User: A lone phenylalanine sits on a strand of ThiS, a sulfur carrier protein from Vibrionaceae, and my starting nanobody is modelled against it. How do the two proteins meet?

Target: MSTIALMVNDKAMDVPPGISLHALLEQLAMPLQATAVAVNEEIVSRPSWETTVLSDGDRIALFQAIAGG

Starting nanobody: QVQLQESGGGLVQAGGSLRLSCAASGTISGILIMGWYRQAPGKEREFVAAITSDGSTEYADSVKGRFTISRDNAKNTVYLQMNSLKPEDTAVYYCAVLLLRRGSGSSKQYWGQGTQVTVSS

This is the structural model for those sequences.
């Protein structure tokens, strides 16, 4: 089974190829209403999360309201 | 470690404007995202606006068209221009930054102490 490697808040994470940003956030159980997300330093607006396909080496930055989450 | 200093809060009449500022100091190399959250009494802290080092922005739907976020990368300072203020905007506004430590593979989000914004009718 192939995987791609992402950096999520600088922590390495292996995910299936072709995963969408929305699917990644669901896998991480993020509180989607309180989260802003950047891919490679560019904010991805919430309407685009389902159509944004992640690639090997993508850097995901999660900006969120809660400590620990 | 990062210290955040917020300013610009206060009491303002509905329809008025305020400009919030937040200056980051300390170990500030690699600040990726700066932004604002707010918390009204009895409510959860909610996202207001964020801006990346490249100038990419995002706003909560409730503030789009009224609030503008900007940053001065040389000063590591983020601003929130709040226009057409409503009583519903009354909250403690918290500055936050996401720091990416170059070369270490870790990041951390830092919070300010908050500044009160009160909008009277």
């Amino acid at each position: 089974m192939s995987t791609i490697a992402l950096m999520v808040n600088d922590k390495a994470m292996d995910v299936p190829p072709g995963i969408s940003l929305h699917a990644l956030l669901e896998q991480l159980a993020m509180p989607l209403q309180a989260t802003a997300v950047a891919v490679n330093e560019e904010i991805v607006s919430r309407p685009s999360w389902e159509t944004t396909v992640l690639s090997d080496g993508d850097r995901i930055a999660l900006f969120q309201a809660i400590a620990g989450g | 470690q990062v210290q955040l200093q917020e300013s610009g809060g206060g009491l303002v009449q509905a329809g008025g404007s305020l400009r919030l500022s937040c200056a980051a100091s300390g170990t500030i190399s690699g600040i990726l995202i700066m932004g604002w959250y707010r918390q009204a009494p009895g409510k959860e802290r909610e996202f207001v606006a964020a801006i990346t080092s490249d100038g990419s922005t995002e706003y909560a739907d409730s503030v789009k068209g009224r609030f503008t976020i900007s940053r001065d990368n040389a000063k590591n300072t983020v601003y929130l221009q709040m226009n057409s203020l409503k009583p519903e905007d009354t909250a403690v506004y918290y500055c936050a930054v996401l720091l990416l430590r170059r070369g270490s593979g870790s990041s951390k989000q830092y919070w300010g102490q908050g500044t009160q914004v009160t909008v009277s009718s």

Model: That residue is target F63, surrounded by binder I33, Y37, A50, A96 and Q109. The binder's CDR2 loop lies along target E41 to S45, while CDR3 reaches target N9 and D10. Numbering is sequential along each chain, without an antibody scheme. All structures and effects here are computed predictions, not measurements.

User: What verdict would you give the binder mutations A96N+L100F+S107D?

Model: Unfavourable; predicted binding goes down. Originally, binder A96 touches target F63, L100 touches target D10, and S107 hydrogen-bonds to the backbone of target N9. The mutant cannot be placed reliably, so its contacts offer no explanation. The starting design remains the template, meaning the best so far, on which each new design is built.

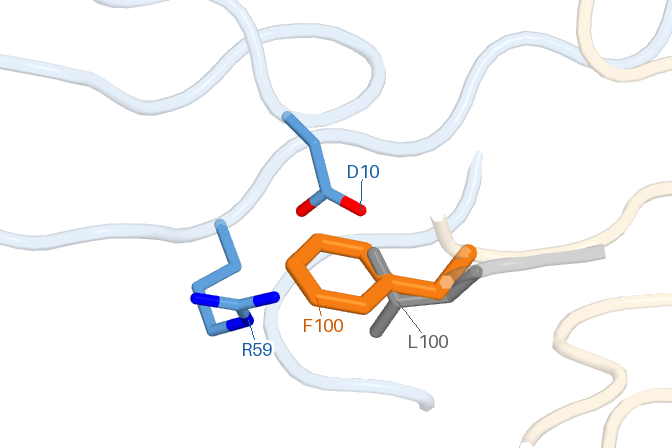
L100F overlaid on the earlier pose near target D10 and R59, with the old side chain gray, the new one orange and target residues blue. In every panel, a dashed line is a polar contact in that particular model; the text follows the consensus of the predictions, so the two can differ.

User: Does S56Y leave binding unchanged?

Model: No, predicted binding falls. Binder S56 rests against target E42 and I43 and hydrogen-bonds to the latter's backbone. Tyrosine may be too long to reproduce that bond, though this design has no dependable pose to check.

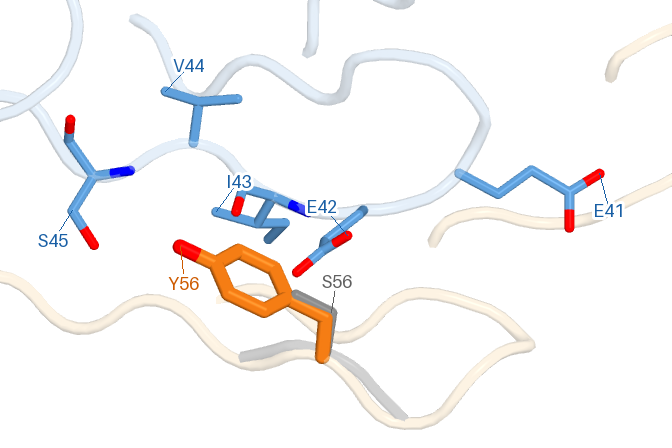
S56Y overlaid on the earlier pose, beside target E41 to S45.

User: What does S56G do to affinity?

Model: It reduces predicted affinity, again leaving the pose uncertain. Glycine removes the hydroxyl and makes a loop more flexible. With both larger and smaller replacements losing, serine's short polar side chain seems suited to the backbone of target I43.

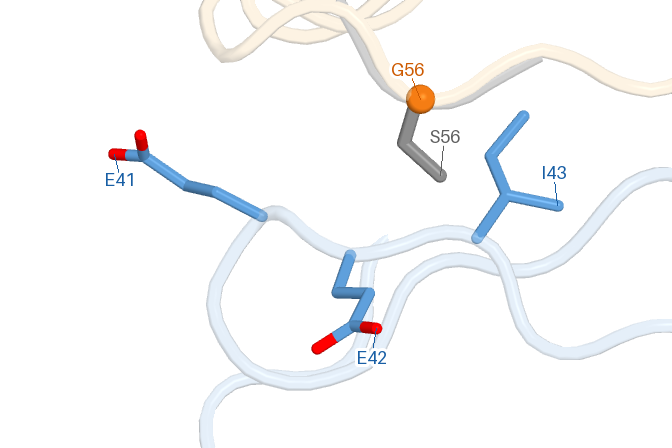
S56G overlaid on the earlier pose, beside target E41, E42 and I43.

User: How would you judge T52S?

Model: Favourable; predicted binding goes up, and this becomes the template. Serine keeps the hydrogen bond to target E41's backbone and the contact with target I43, but no longer presses against E41. Binder S53 loses its bond to target E41, and binder D54 exchanges one acidic neighbour, target E41, for another, E42. Shedding threonine's methyl may let CDR2 settle more comfortably.

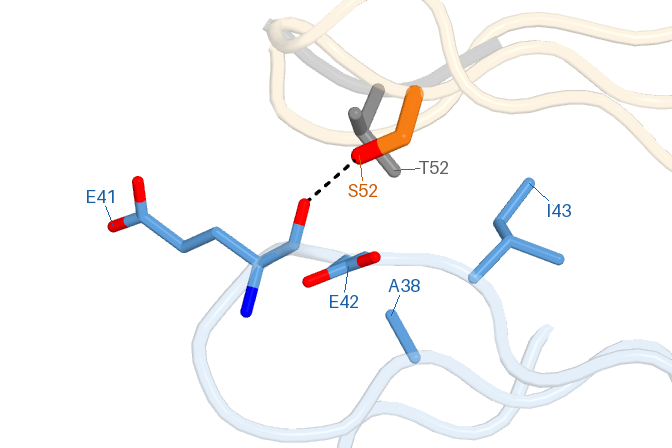
T52S with target A38, E41, E42 and I43.

User: Does T57I leave binding unchanged?

Model: Yes, predicted binding is about the same, so the template keeps threonine. Either side chain only grazes target I43, so the added hydrophobic surface probably has little to cover.

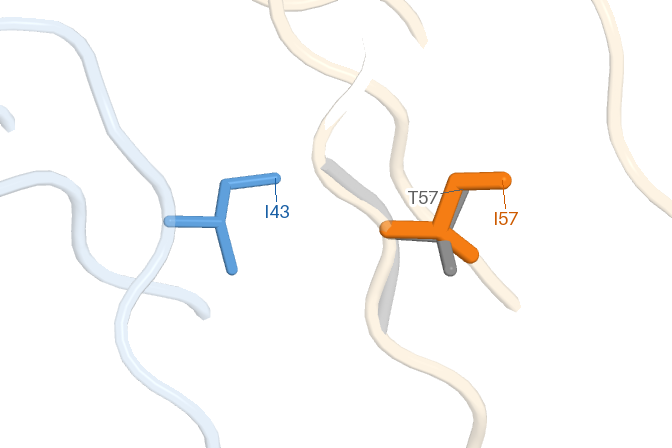
T57I beside target I43.

User: What does S52A+L100I+S107T do to affinity?

Model: It lowers predicted affinity. Binder A52 still touches target I43 but has no hydroxyl for target E41's backbone. Binder position 100 loses a faint contact with E41, and 107 trades a backbone hydrogen bond to target D10 for glancing contacts with target N9 and D10. The lost bonds could matter, but no mutation is isolated.

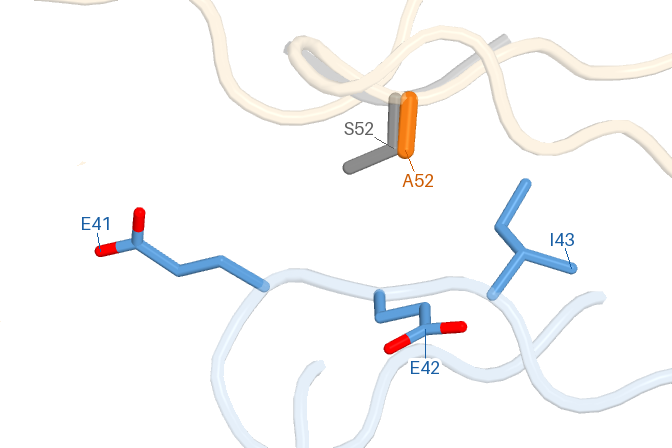
S52A with target E41, E42 and I43.

User: What is the verdict on E58D?

Model: Favourable; modelled binding improves, and the template takes D58. Like the glutamate it replaces, it touches target S45 and holds target R46 through both a salt bridge and a bond to its backbone. It also nestles against R46, while binder I33 gains contact with target I43. The shorter acid plausibly gives a closer fit with the same charge pairing.

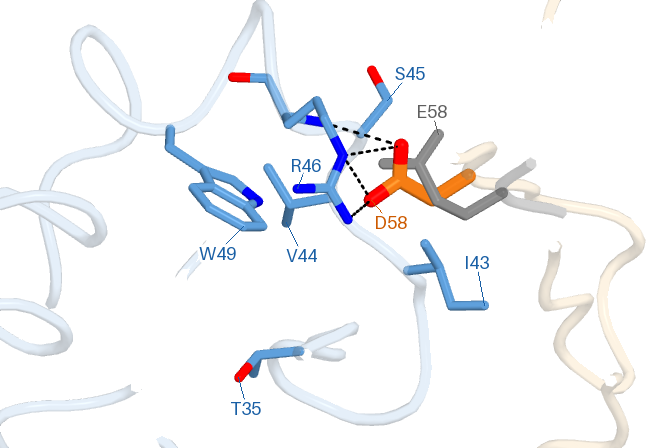
E58D among target T35, I43, S45, R46 and W49.

User: Does a swap as conservative as I33L leave binding unchanged?

Model: No, predicted binding drops sharply. In CDR1, leucine keeps isoleucine's contacts with target I43 and F63 and adds target A61 and L62. However, binder framework residue Y37 loses hydrogen bonds to the target backbone at F63 and Q64. The different branching may shift that strand against the binder, costing more than the extra contacts return.

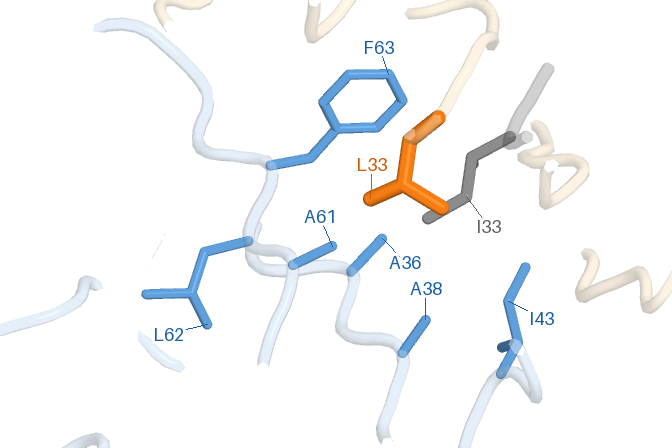
I33L with target I43, A61, L62 and F63.

User: How does T57V+L98F+S106T affect affinity?

Model: It greatly reduces predicted affinity. Binder V57 stays peripheral, F98 adds target A61 to leucine's contact with target F63, and T106 gains a backbone hydrogen bond to target D10. Yet binder Y37 loses its bonds to the backbone of target Q64 and A65. Crowding near F63 is a possible cause, though the three mutations cannot be separated.

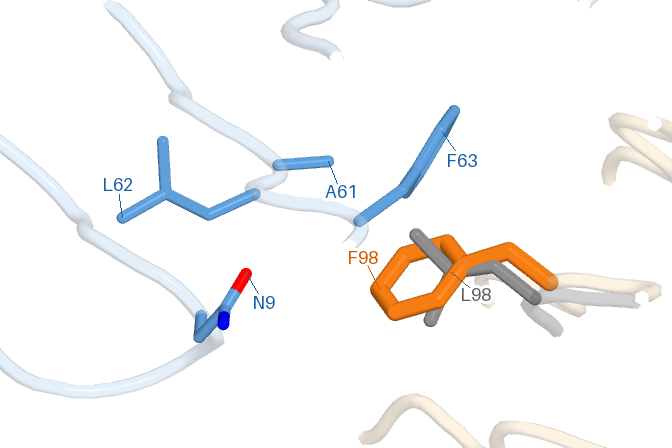
L98F with target N9, A61, L62 and F63.

User: What verdict would you give I28T+G103P+S107T?

Model: Favourable; predicted binding rises, and all three join the template. Their own contacts don't explain it: binder position 28 has no consistent partner either way, 103 stops brushing target R59, and 107 gives up its backbone bond to target D10 and merely skims target N9. Elsewhere, binder R102 gains a salt bridge with target E41. Proline might stiffen CDR3 into a helpful shape, but the credit belongs to the set.

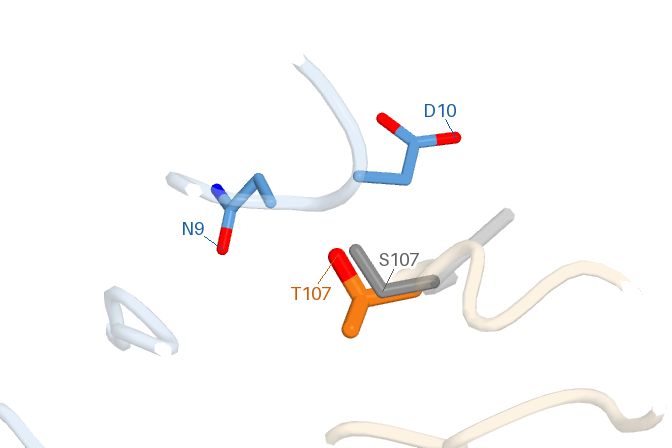
S107T beside target N9 and D10.

User: Does going back with S52T leave binding unchanged?

Model: No, binding is predicted to be much weaker. Threonine still touches target I43, but here misses serine's hydrogen bond to target E41's backbone, and binder Y37 loses its bond to target Q64. Threonine makes the E41 bond in the starting design, so the likely problem is accommodating its methyl.

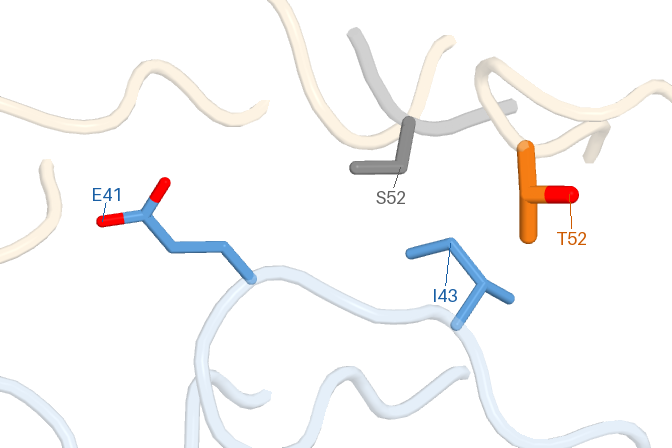
S52T beside target E41 and I43.

User: What does L32K do to affinity?

Model: It cuts predicted affinity severely. Binder L32 lies against target E41, and lysine turns that contact into a salt bridge, but binder S52 loses its bond to E41's backbone. Since binder R102 already pairs with that glutamate in the template, another positive charge may add little while disturbing the local fit.

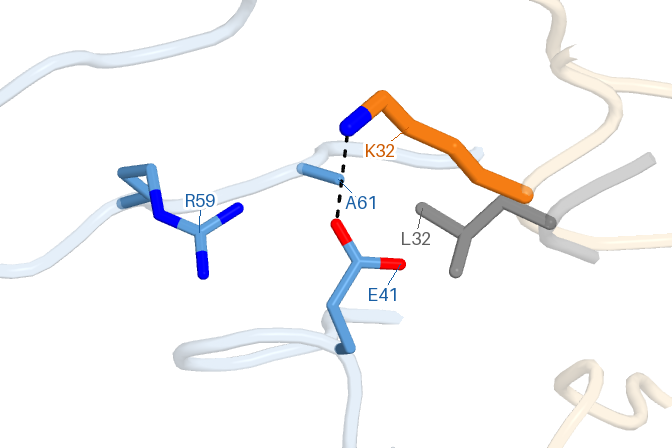
L32K with target E41, R59 and A61.

User: How would you rate S56G+T57K+D58L?

Model: Very unfavourable; predicted binding falls steeply. Binder G56 loses the bond to target I43's backbone, and K57 finds no lasting partner. Binder L58 touches target A36, giving up the salt bridge and hydrogen bond to target R46. Binder S52's bond to target E41 also goes. Together, the mutations appear to strip CDR2 of its polar anchors.

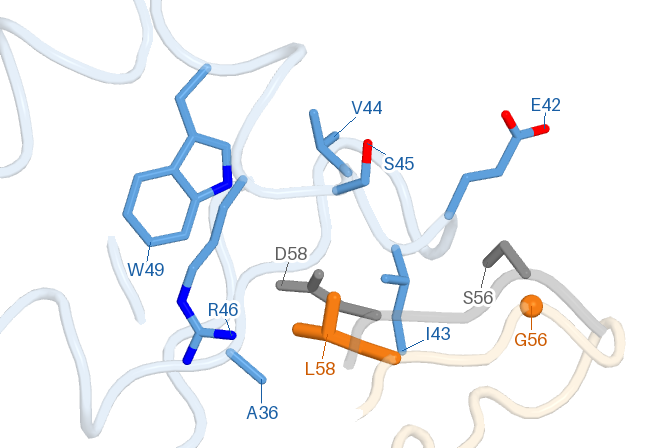
D58L and S56G with target A36, I43, S45 and R46.

User: Is binding unchanged by L32S+T57K+L98F?

Model: No, modelled binding is far weaker. Binder S32 loses leucine's contact with target E41, K57 stays marginal, and F98 reaches target A61 as well as F63. Target E41 also loses its hydrogen bond from binder S52 and its salt bridge with binder R102. Releasing E41 may explain the drop, whichever mutation causes it.

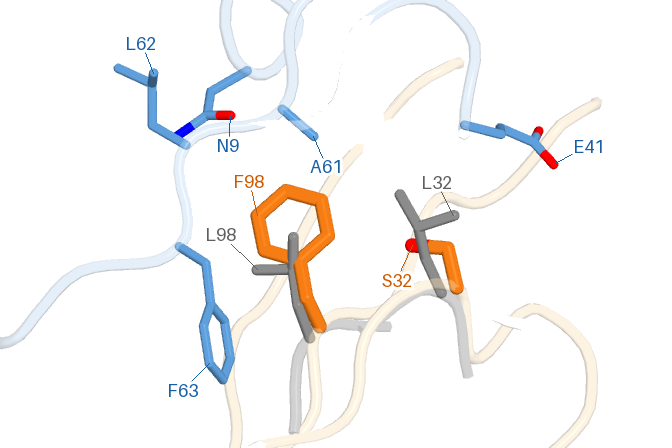
L98F and L32S with target E41, A61, L62 and F63.

User: What happens to affinity with Q109L?

Model: It is predicted to fall a long way. Binder Q109, in CDR3, leans on target F63 and hydrogen-bonds to target Q64's backbone. Leucine preserves the packing, but its side chain cannot make that bond. This suggests the amide matters because it gives a polar backbone group a partner.

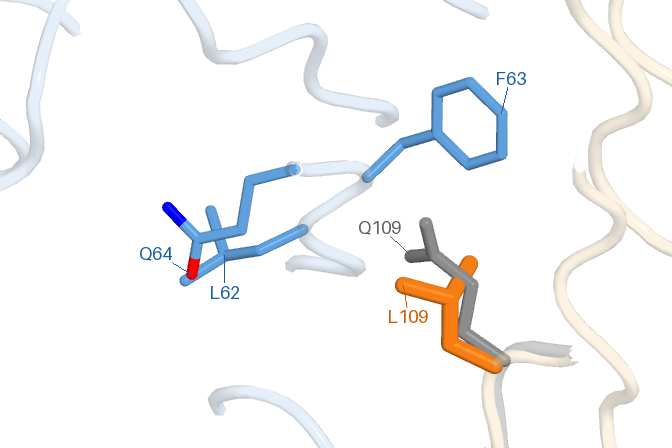
Q109L with target L62, F63 and Q64.

User: What is your verdict on S106Y?

Model: Neutral; predicted binding is essentially flat, and the template keeps serine. Binder S106 sits against target D10, whereas tyrosine only brushes it. That contact apparently contributes little.

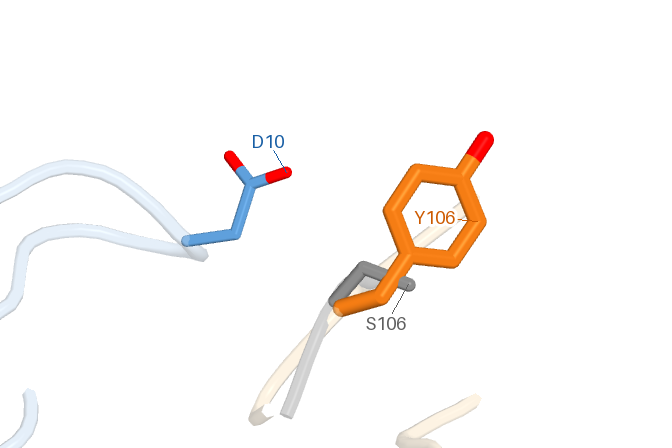
S106Y beside target D10.

User: Does A96L leave binding unchanged?

Model: No, expected binding is far poorer. Both side chains touch target F63, but with leucine, binder Y37 loses its bonds to the backbone of target Q64 and A65, and binder S52 loses its bond to target E41. The extra bulk probably wedges the surfaces out of alignment.

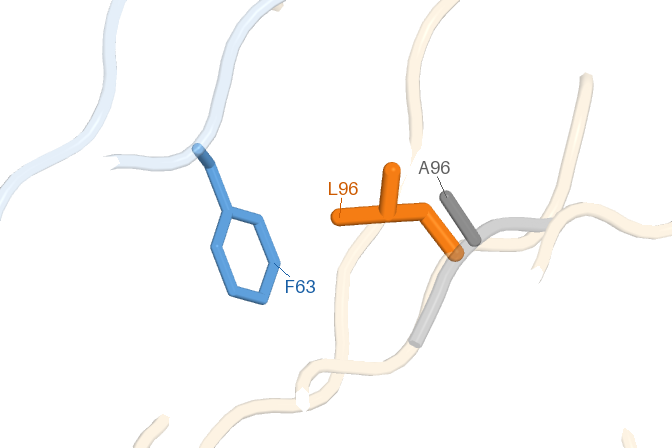
A96L beside target F63.

User: What does I33H+Y59Q+L100I do to affinity?

Model: It reduces predicted affinity heavily. Binder H33 keeps target I43 but exchanges target F63 for A38. Binder position 59 still only grazes target R46, while target E41 loses both its contact with binder 100 and its bond from binder S52. Polar histidine may suit the hydrophobic patch poorly, though the other mutations could contribute.

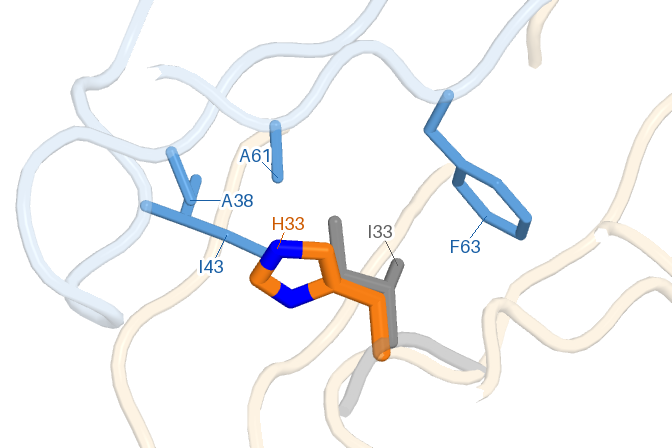
I33H with target A38, I43, A61 and F63.

User: How would you judge L32A+I33A+D58E?

Model: Strongly unfavourable; predicted binding is much worse. The alanines trim side chains that cover target E41, I43 and F63 in the template, and glutamate lengthens the acid facing target R46. Lost packing is a reasonable guess, but there is no trustworthy pose to confirm it.

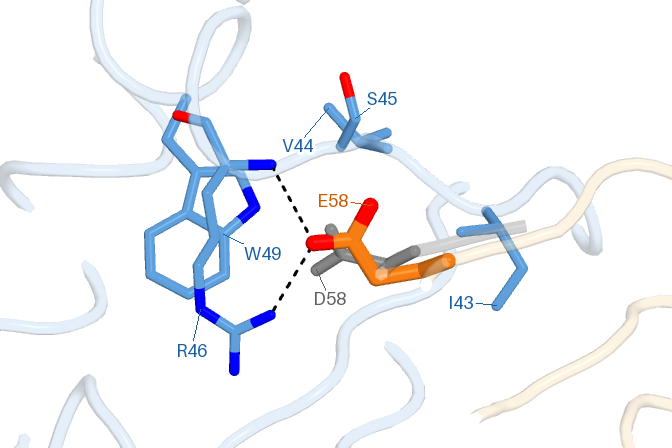
D58E with target I43, S45, R46 and W49.

User: Which design is best overall?

Model: The template carrying I28T+T52S+E58D+G103P+S107T. It is predicted to bind far better than the start, and its interface is modelled with confidence.

Final sequence: QVQLQESGGGLVQAGGSLRLSCAASGTTSGILIMGWYRQAPGKEREFVAAISSDGSTDYADSVKGRFTISRDNAKNTVYLQMNSLKPEDTAVYYCAVLLLRRPSGSTKQYWGQGTQVTVSS

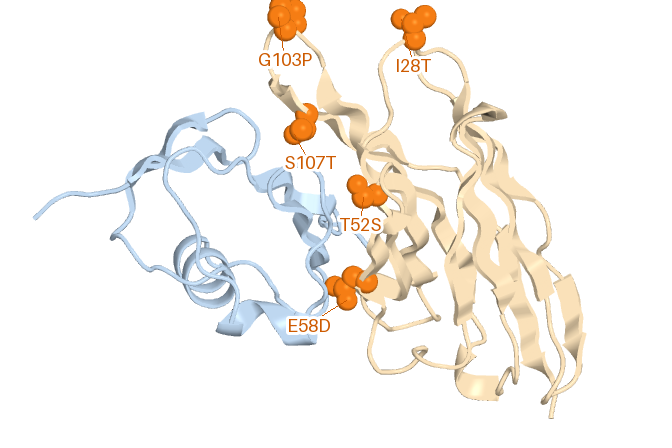
The whole final complex, with the target pale blue, the binder pale orange and side chains that differ from the start as orange spheres.

User: What does this target want from a binder?

Model: The predictions favour a closely fitted hydrophobic surround for target F63, built from binder I33, Y37, F47, A50, A96 and L98, with isoleucine's shape at 33 and a small residue at 96. They also favour polar groups that reach the adjacent target backbone, supplied by binder Y37 and Q109.

In CDR2, they favour short polar side chains: serines at 52 and 56 for the backbone of target E41 and I43, and aspartate at 58 for target R46. Target E41 is best served by binder L32 and L100 alongside a salt bridge from R102. Binder positions 57 and 106 look more tolerant, judging from one isolated swap each.

They disfavour added bulk around target F63, removal of hydrogen-bonding groups facing the target backbone, and new contacts, even salt bridges, that come at the expense of the bonds made by binder Y37 and S52.